# A minibinder for 3-deoxy-D-manno-octulosonate 8-phosphate phosphatase

Target, the phosphatase from the FCB group of bacteria: MIDLSGTRLLALDVDGVLTDGGLYYGPDGVVLRFSAEDGAGLVALREMDYSVALVSFRDFPAARRRAADLGIDLLCLGSADKESALRKLCGLLSISCGQALFMGDGLMDLPAIRTAGIGACPCDAHPEVRAVCDIVTSRPGGRGAVREVADMILGRTQDG

Starting binder, 94 residues: GLARLLRDFRAAARRLQARFGARAILILGEEDGRPTATLRFVDMRGNPDREELRREAREAYIAIRDRFRRENPEDVRWTFIFVTPDGDIETEVD

The two are predicted to dock like this:
């Protein structure tokens, strides 16, 4: 029974959260596979003007394109320091980090997860990440994990 | 600080979004250890005059730069990108 009513930002890692962690090397660059189900959840949040941001060590054109398709207008790309990225996003939005939910899957995400008010991860995340998160989804990364978190946010907001 | 500068940058984006019917995407990143901030404008209505776009981007940049110089002008690389049917227009900034 996690209370998400005070949460104002959903910050998402890309690799292993929006994707299953797979990288496909094509003739025009890296190809990423995204879940349409996750996309539907994120679109629903954005249609309610709920703040969503992508935070990724990698800066792939595929992630930029996905964000544009989903109406996601805040990206922090190309930096391993995800705690600093989260603090910048919270400052930009004039919220405390305690009002953010950070969803990650790997050890690099731990500093941001610890800084956020709510930590979340997919069921196939690194064991150390799963051990500290408030939310461990039943669905794996790139296959509904993000949709599950989006639904939790939407349900809690509507009950208010 | 940097949060205020980013809010000013995004506010300038909202004015350009309203004028050109665009959606702005703020991309924060890093290049050679140096922070970057990019506003990428997509889905602009029609085909706005390229000289007008450059002028509007320059004016928005100058307003931010003046505040930025007081706080840390050399720490962040700023870019405006307009995606148009005739190709992208990138602002020439320091």
């Amino acid at each position: 029974m996690i209370d998400l009513s005070g949460t104002r930002l959903l910050a998402l890692d890309v690799d292993g959260v929006l994707t299953d962690g797979g990288l496909y090397y094509g003739p025009d660059g890296v190809v990423l596979r995204f879940s349409a189900e996750d996309g539907a959840g994120l679109v629903a949040l954005r249609e309610m003007d709920y703040s969503v941001a992508l935070v990724s060590f990698r800066d792939f054109p595929a992630a930029r394109r996905r964000a544009a398709d989903l109406g996601i207008d805040l990206l922090c790309l190309g930096s391993a320091d995800k705690e600093s990225a989260l603090r910048k996003l919270c400052g930009l939005l004039s919220i405390s980090c305690g009002q953010a939910l950070f969803m990650g899957d790997g050890l690099m995400d731990l500093p941001a997860i610890r800084t956020a008010g709510i930590g979340a991860c997919p069921c196939d995340a690194h064991p150390e990440v799963r051990a500290v998160c408030d939310i461990v989804t039943s669905r794996p990364g790139g296959r509904g994990a993000v949709r599950e978190v989006a639904d939790m946010i939407l349900g809690r907001t509507q009950d208010g | 600080g940097l949060a205020r500068l980013l809010r000013d940058f995004r506010a300038a984006a909202r004015r350009l979004q309203a004028r050109f019917g665009a959606r702005a995407i703020l991309i924060l990143g890093e290049e050679d250890g140096r922070p970057t901030a990019t506003l990428r404008f997509v889905d602009m209505r029609g085909n706005p005059d390229r000289e007008e776009l450059r002028r509007e981007a320059r004016e928005a940049y100058i307003a931010i730069r003046d505040r930025f110089r007081r706080e840390n002008p050399e720490d962040v690389r700023w870019t405006f990108i307009f995606v148009t049917p005739d190709g992208d227009i990138e602002t020439e900034v320091d």

The site is a target strand, Leu74 to Leu77, flanked by one helix carrying Arg64 and Ala68 and another carrying Lys88 and Leu92. The binder's first strand pairs with it through backbone hydrogen bonds from Leu26 and Leu28. The binder's first helix lies against target Leu92, and its Arg10 forms a salt bridge with target Asp73.

All structures and binding outcomes here come from computation, not measurement. Each candidate is built on and compared with the reference, the best design so far. Edits always refer to binder residues.

## The paired strand and the helix beside it

Candidate 1 makes R7L and I25Y, and modeling suggests that the pair greatly loosens binding. In the reference, binder Arg7 hydrogen-bonds to the backbone of target Gly91, while binder Ile25 rests against target Ala68 and Asp73. Leucine cannot make that side-chain bond, and tyrosine may be too bulky, but the candidate cannot be placed reliably and neither edit can be singled out.

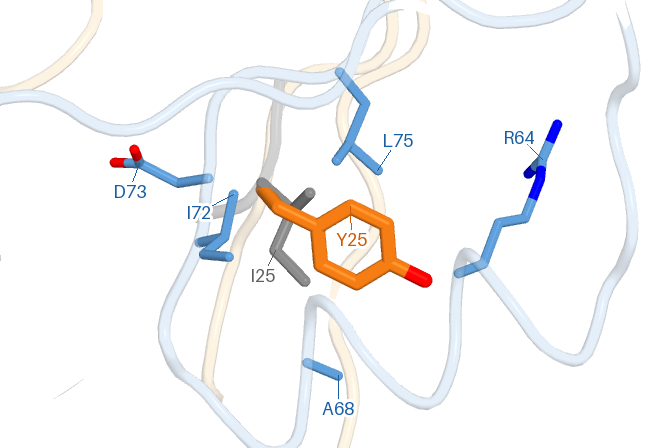
I25Y, with the old side chain in gray, the new one in orange, and target residues including Arg64, Ala68 and Asp73 in blue. Only one of the repeated predictions is pictured each time, with dashes for its possible hydrogen bonds; the description keeps to bonds found in a majority of the models.

Candidate 2, with L26R, L28V and G29L, is predicted to be a much looser binder. Binder Leu26 and Leu28 ordinarily pair with the target strand and touch its Leu74 and Cys76, while binder Gly29 only grazes target Leu77. No dependable pose emerges after the edits. A charge on this nonpolar face is one plausible cause.

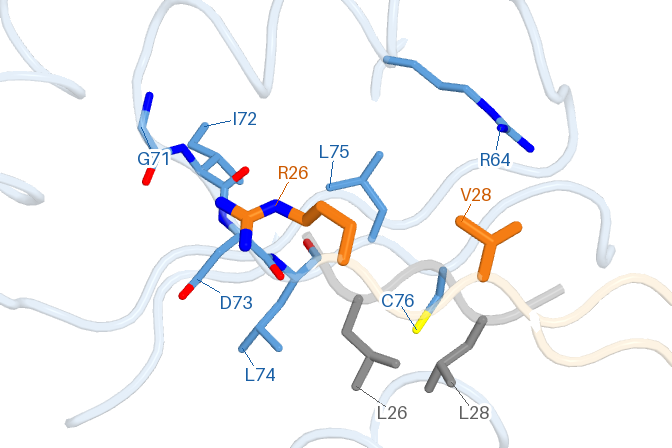
L26R and L28V laid onto the reference pose, beside target Asp73, Leu74, Leu75 and Cys76.

Candidate 3 combines R10G and E30R, and the computed effect on binding is strongly negative. Glycine removes the side chain that reaches target Asp73, Leu74 and Leu92, and it also tends to destabilize helices. Binder Glu30 has little target contact to lose, which makes R10G the likelier cause, though the new pose is too uncertain to tell.

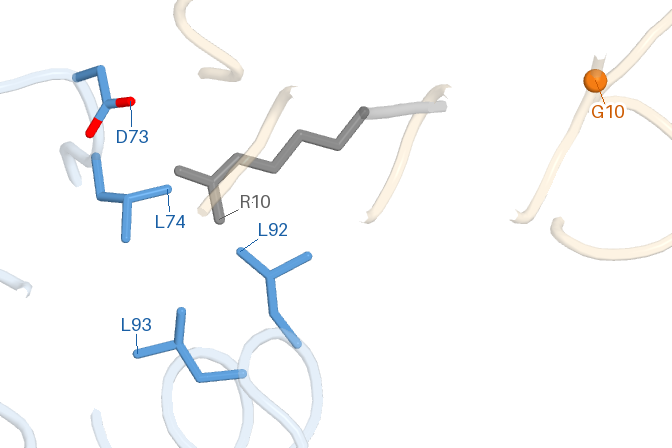
R10G laid onto the reference pose, with target Asp73, Leu74, Leu92 and Leu93.

## The wider sheet and the helix face

Candidate 4 brings R40W and I81V, and its predicted hold on the target is tighter. Binder Arg40, on the second strand, has no consistent partner, whereas Trp40 lies against target Arg64. An indole plausibly suits an arginine neighbor better than another positive charge does. Binder position 81 makes no lasting contact either way, but its contribution is not separated. On the binder's helix, Leu2 and Leu5 gain contact with target Leu92 as Arg7 disengages. Both edits carry forward.

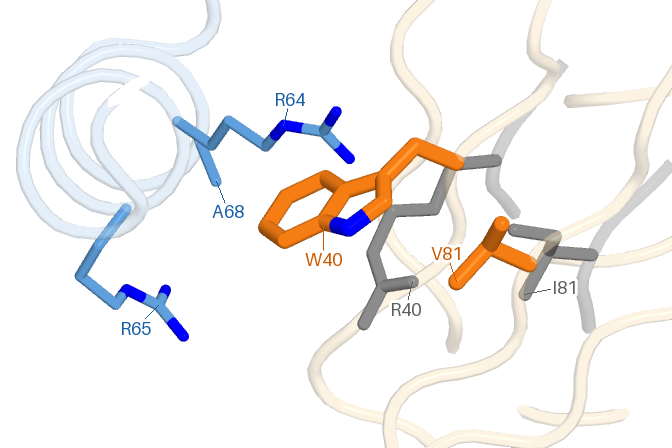
R40W and I81V, with target Arg64, Arg65 and Ala68.

Candidate 5, edited by F9H, is expected to bind much less strongly. Phe9, on the binder's first helix, rests against target Asp73, and histidine does not keep that contact. The pose shifts, and binder Leu2 and Leu6 come away from target Leu92, suggesting that the larger, nonpolar ring helps seat the helix.

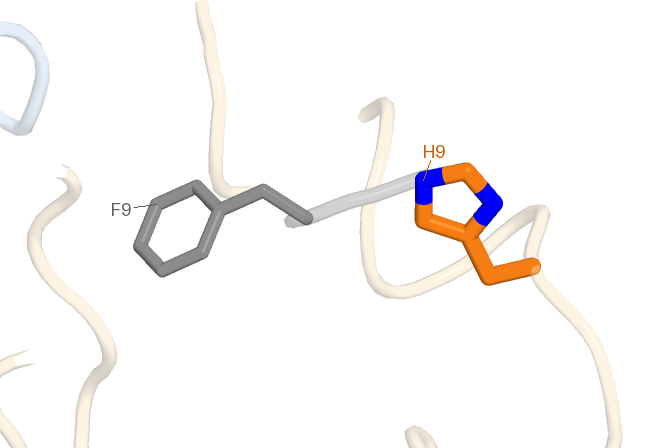
F9H, with the old binder laid onto the new pose and no target residue near enough to draw.

Candidate 6 makes L6S, which the modeled complex suggests loosens binding sharply. Binder Leu6 sits among target Leu74, Leu92 and Leu93. Serine touches only Leu92 of these and hydrogen-bonds to its backbone, while the salt bridge from binder Arg10 disappears. The new bond appears to be poor compensation for uncovering a hydrophobic patch.

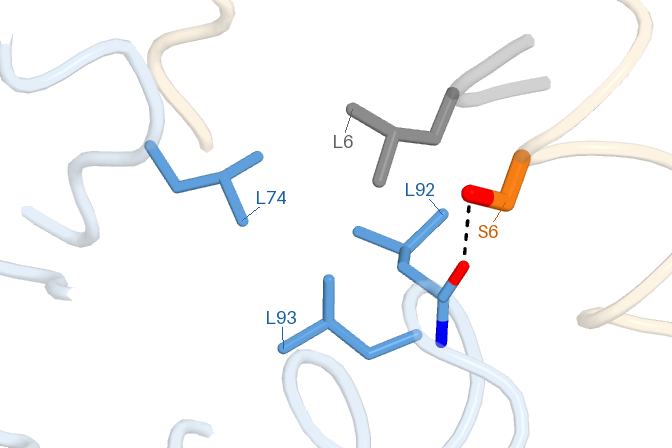
L6S against target Leu74, Leu92 and Leu93.

Candidate 7, with E90D, is predicted to be a much tighter binder. Neither side chain at this position on the binder's fourth strand keeps contact with the target. Elsewhere, binder Arg10 gains a hydrogen bond to target Ser51, and binder Arg23 meets target Gly71 while moving from near target Arg65 to near Arg46. A salt bridge between binder Asp43 and target Arg65 is lost. These changes do not clearly explain so large a gain. E90D carries forward.

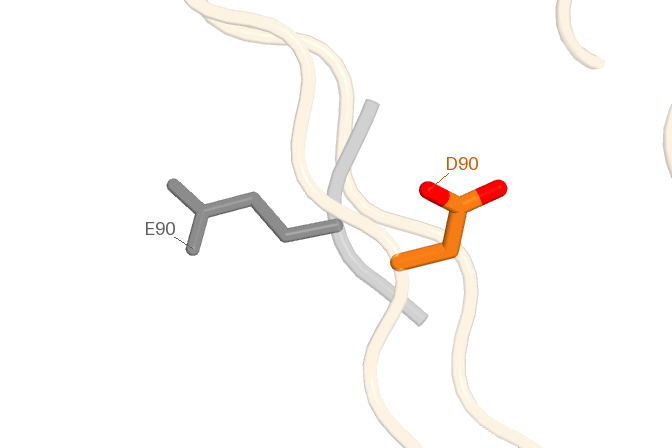
E90D, with the old binder laid onto the new pose and no target residue within drawing range.

Candidate 8 introduces I27K, and the predicted effect on binding is strongly negative. Ile27, on the binder's paired strand, contacts target Arg64, Leu75 and Leu77. Lysine keeps only Leu77 of these and forms a salt bridge with target Asp59. The lost nonpolar packing probably outweighs the new charge pair.

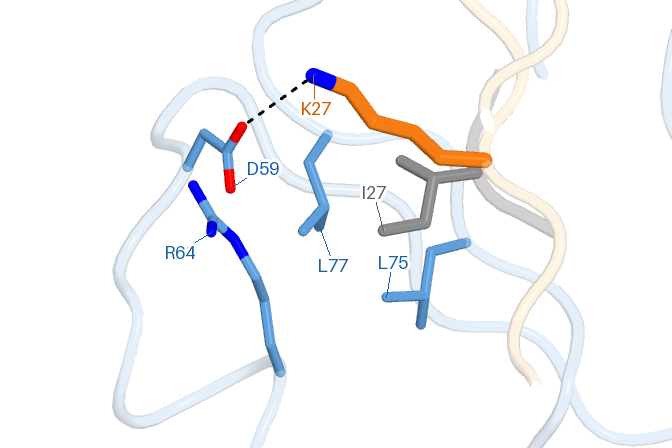
I27K among target Asp59, Arg64, Leu75 and Leu77.

Candidate 9 brings L2I, A3K and V42A, and its modeled hold is about the same. Binder Ile2 meets target Leu92 as leucine does, and binder Lys3 stays as peripheral as alanine. Binder position 42 gives up a faint contact with target Ala68, which binder Trp40 now reaches. The main packing seems undisturbed, and the reference stays.

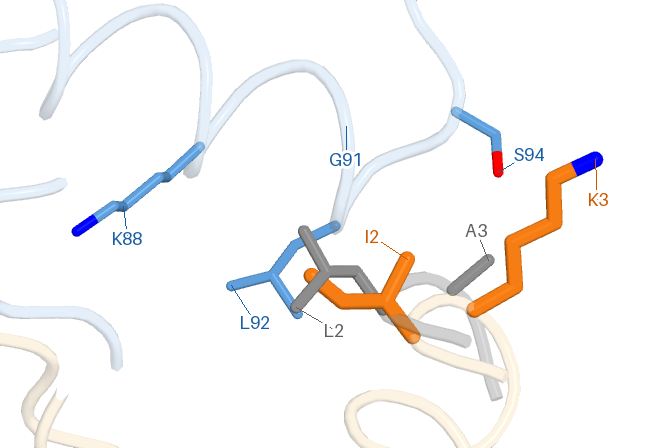
L2I and A3K near target Lys88, Gly91, Leu92 and Ser94.

## Around target Ala68 and Asp73

Candidate 10, edited by I25L, A57S and I89E, is expected to bind more strongly. Binder Leu25 keeps isoleucine's contacts with target Ala67, Ala68 and Leu75, and exchanges target Asp73 for Arg64. Binder Trp40 gains target Ala68, and binder Leu2 gains target Lys88. Leucine's different branching may fit this surface better. Binder positions 57 and 89 have no regular target contact, though indirect effects remain possible. All three edits carry forward.

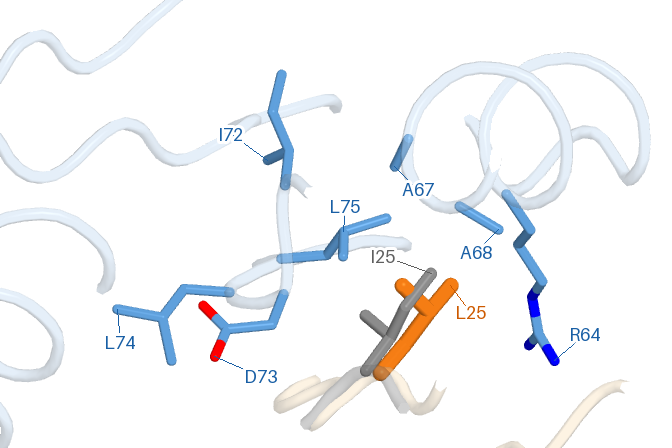
I25L beside target Arg64, Ala67, Ala68, Asp73 and Leu75.

Candidate 11 makes W40Y, and the modeled complex suggests little change in binding. Tyrosine still lies against target Arg64 but no longer reaches target Ala68. A smaller aromatic face therefore seems sufficient here. The reference keeps Trp40.

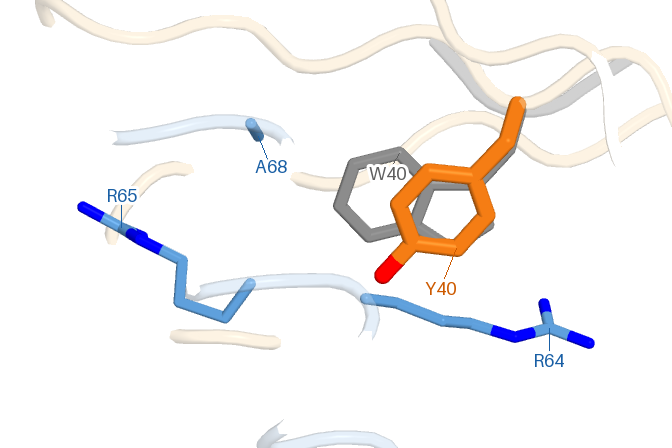
W40Y with target Arg64, Arg65 and Ala68.

Candidate 12, with R10K, is predicted to be neither appreciably tighter nor looser. Lysine preserves the salt bridge with target Asp73, which suggests that a positive charge within reach matters more than arginine's particular shape. The reference keeps Arg10.

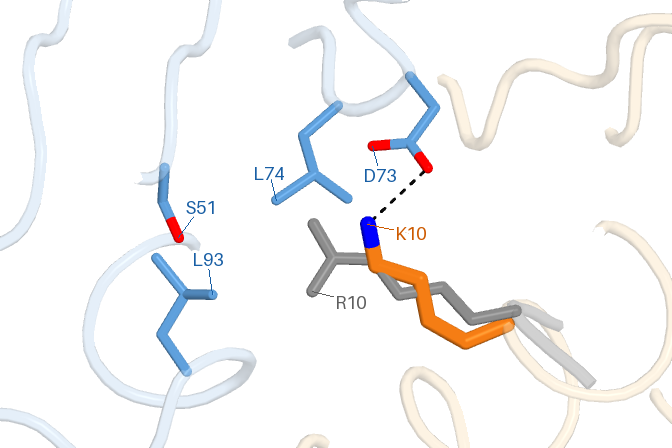
R10K near target Ser51, Asp73, Leu74 and Leu93.

Candidate 13 introduces R23G, and the computed effect on binding is negative. Arg23, on the binder's first strand, hydrogen-bonds to the backbone of target Ala68, despite sitting near the positive charge of target Arg46. Glycine does neither. The bond may be worth more than the repulsion costs, or glycine may make the strand too flexible.

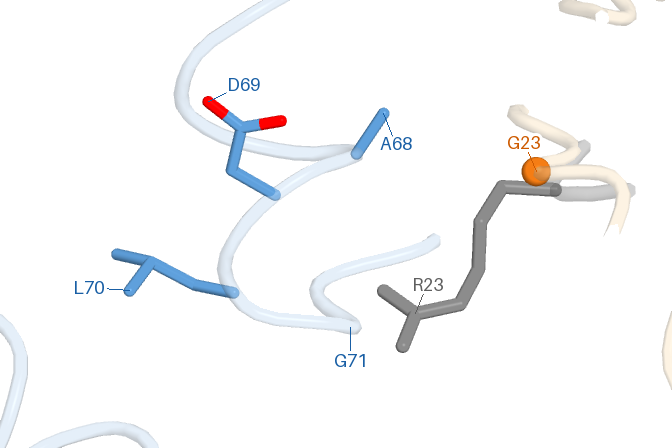
R23G beside target Ala68, Asp69, Leu70 and Gly71.

## The paired strand and the surface around target Leu92

Candidate 14 brings L28F, and its predicted hold is essentially unchanged. Phenylalanine retains the backbone bonds to target Leu75 and Leu77 and the contacts with target Lys88 and Leu92. It adds target Cys76, while binder Leu2 loses target Lys88 and binder Trp40 loses target Ala68. The ring appears to fit without net benefit, so the reference keeps Leu28.

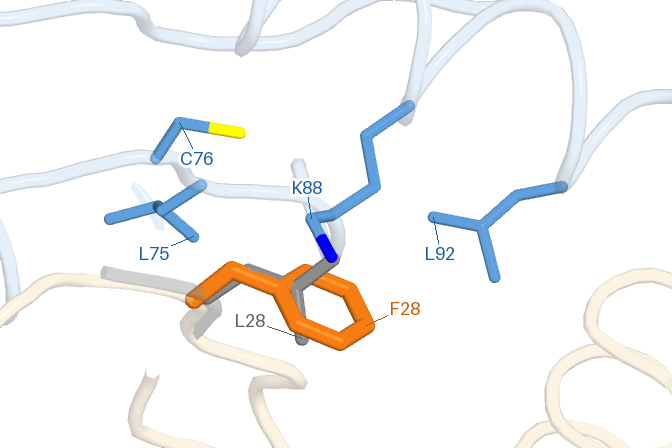
L28F among target Leu75, Cys76, Lys88 and Leu92.

Candidate 15, edited by A3R, R10L and L25K, is expected to bind far less strongly. Binder Ala3 is peripheral, but R10L removes the charge that pairs with target Asp73, and L25K puts a charge where leucine meets target Arg64, Ala67, Ala68 and Leu75. Either could be costly, and with no trustworthy pose the edits cannot be disentangled.

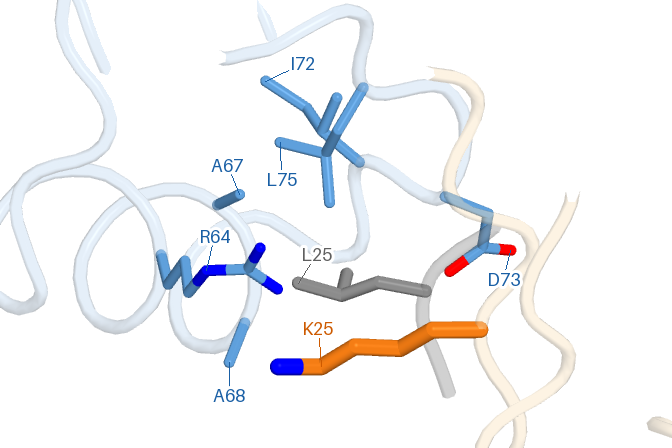
L25K with target Arg64, Ala67, Ala68 and Leu75.

Candidate 16 makes A3K alone, and modeling suggests that binding stays about the same. Like alanine, lysine only skims target Gly91, Leu92 and Ser94, so its charge probably remains in solvent. Binder Leu2 and Leu6 lose contact with target Lys88 and Leu74, respectively, at no evident cost. The edit is not kept.

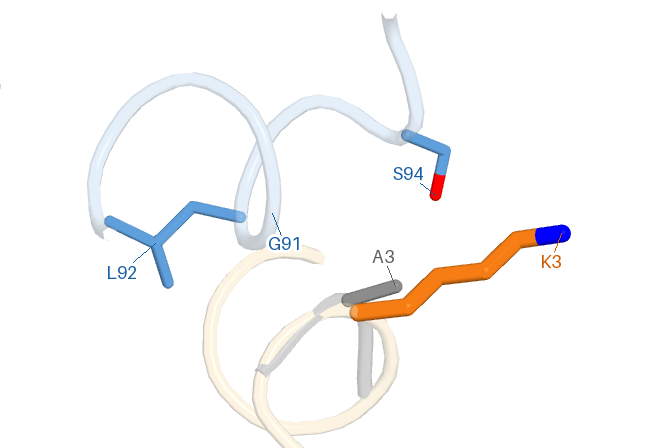
A3K near target Gly91, Leu92 and Ser94.

Candidate 17, with L26R and M44K, is predicted to be a much looser binder. Binder Arg26 keeps the backbone bonds to target Asp73 and Leu75 but loses leucine's packing against target Leu74 and Leu92. Binder Leu2 and Leu28 also leave target Lys88. Strand pairing alone seems insufficient, although M44K, in a binder loop that only brushes the target before and after, may share the blame.

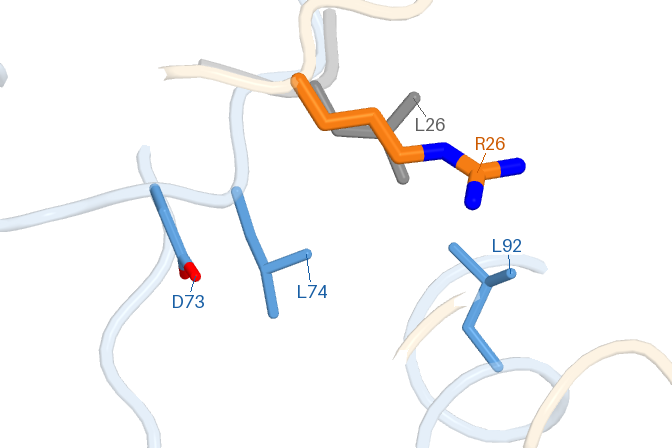
L26R beside target Asp73, Leu74 and Leu92.

## The whole interface

The best design is candidate 10, which carries I25L, R40W, A57S, I81V, I89E and E90D. Its interface is modeled with confidence, and it is predicted to bind far better than the starting binder.

Final sequence: GLARLLRDFRAAARRLQARFGARALLILGEEDGRPTATLWFVDMRGNPDREELRRESREAYIAIRDRFRRENPEDVRWTFVFVTPDGDEDTEVD

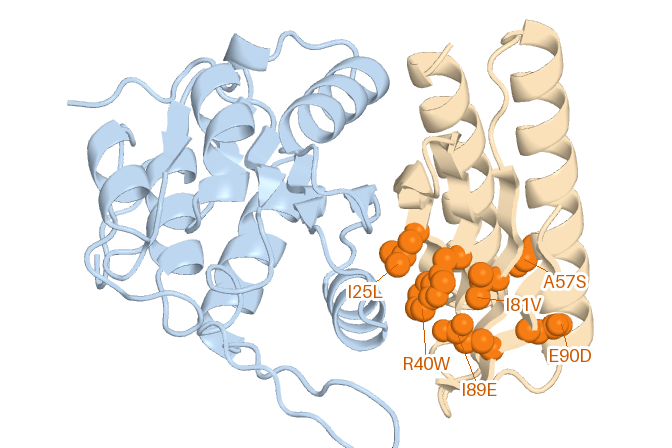
The final complex, with the target in pale blue, the binder in pale orange, and side chains that differ from the start as orange spheres.

The predictions favor a hydrophobic binder strand whose positions 26 and 28 pair with the backbone of target Asp73, Leu75 and Leu77. On one face, binder Leu26 and Leu28 join Leu2, Leu5 and Leu6 of the helix around target Leu92, and phenylalanine is tolerated at 28. On the other, binder Leu25 and Ile27 cover target Leu75 and Arg64, and tryptophan or tyrosine at binder position 40 lies against that arginine.

Around this core, they favor binder Phe9 and an arginine or lysine at position 10 beside target Asp73, along with binder Arg23 reaching the backbone of target Ala68. Aspartate is preferred to glutamate at binder position 90, for reasons the contacts leave open, while position 3 accepts alanine or lysine.

The clearest things to avoid in the binder are serine at 6, histidine at 9, glycine at 23 and lysine at 27. Positive charges at 25 or 26 and loss of the charge at 10 also look unfavorable, though these appear only alongside other edits. Where a new polar bond comes at the expense of nonpolar packing, the predictions favor keeping the packing.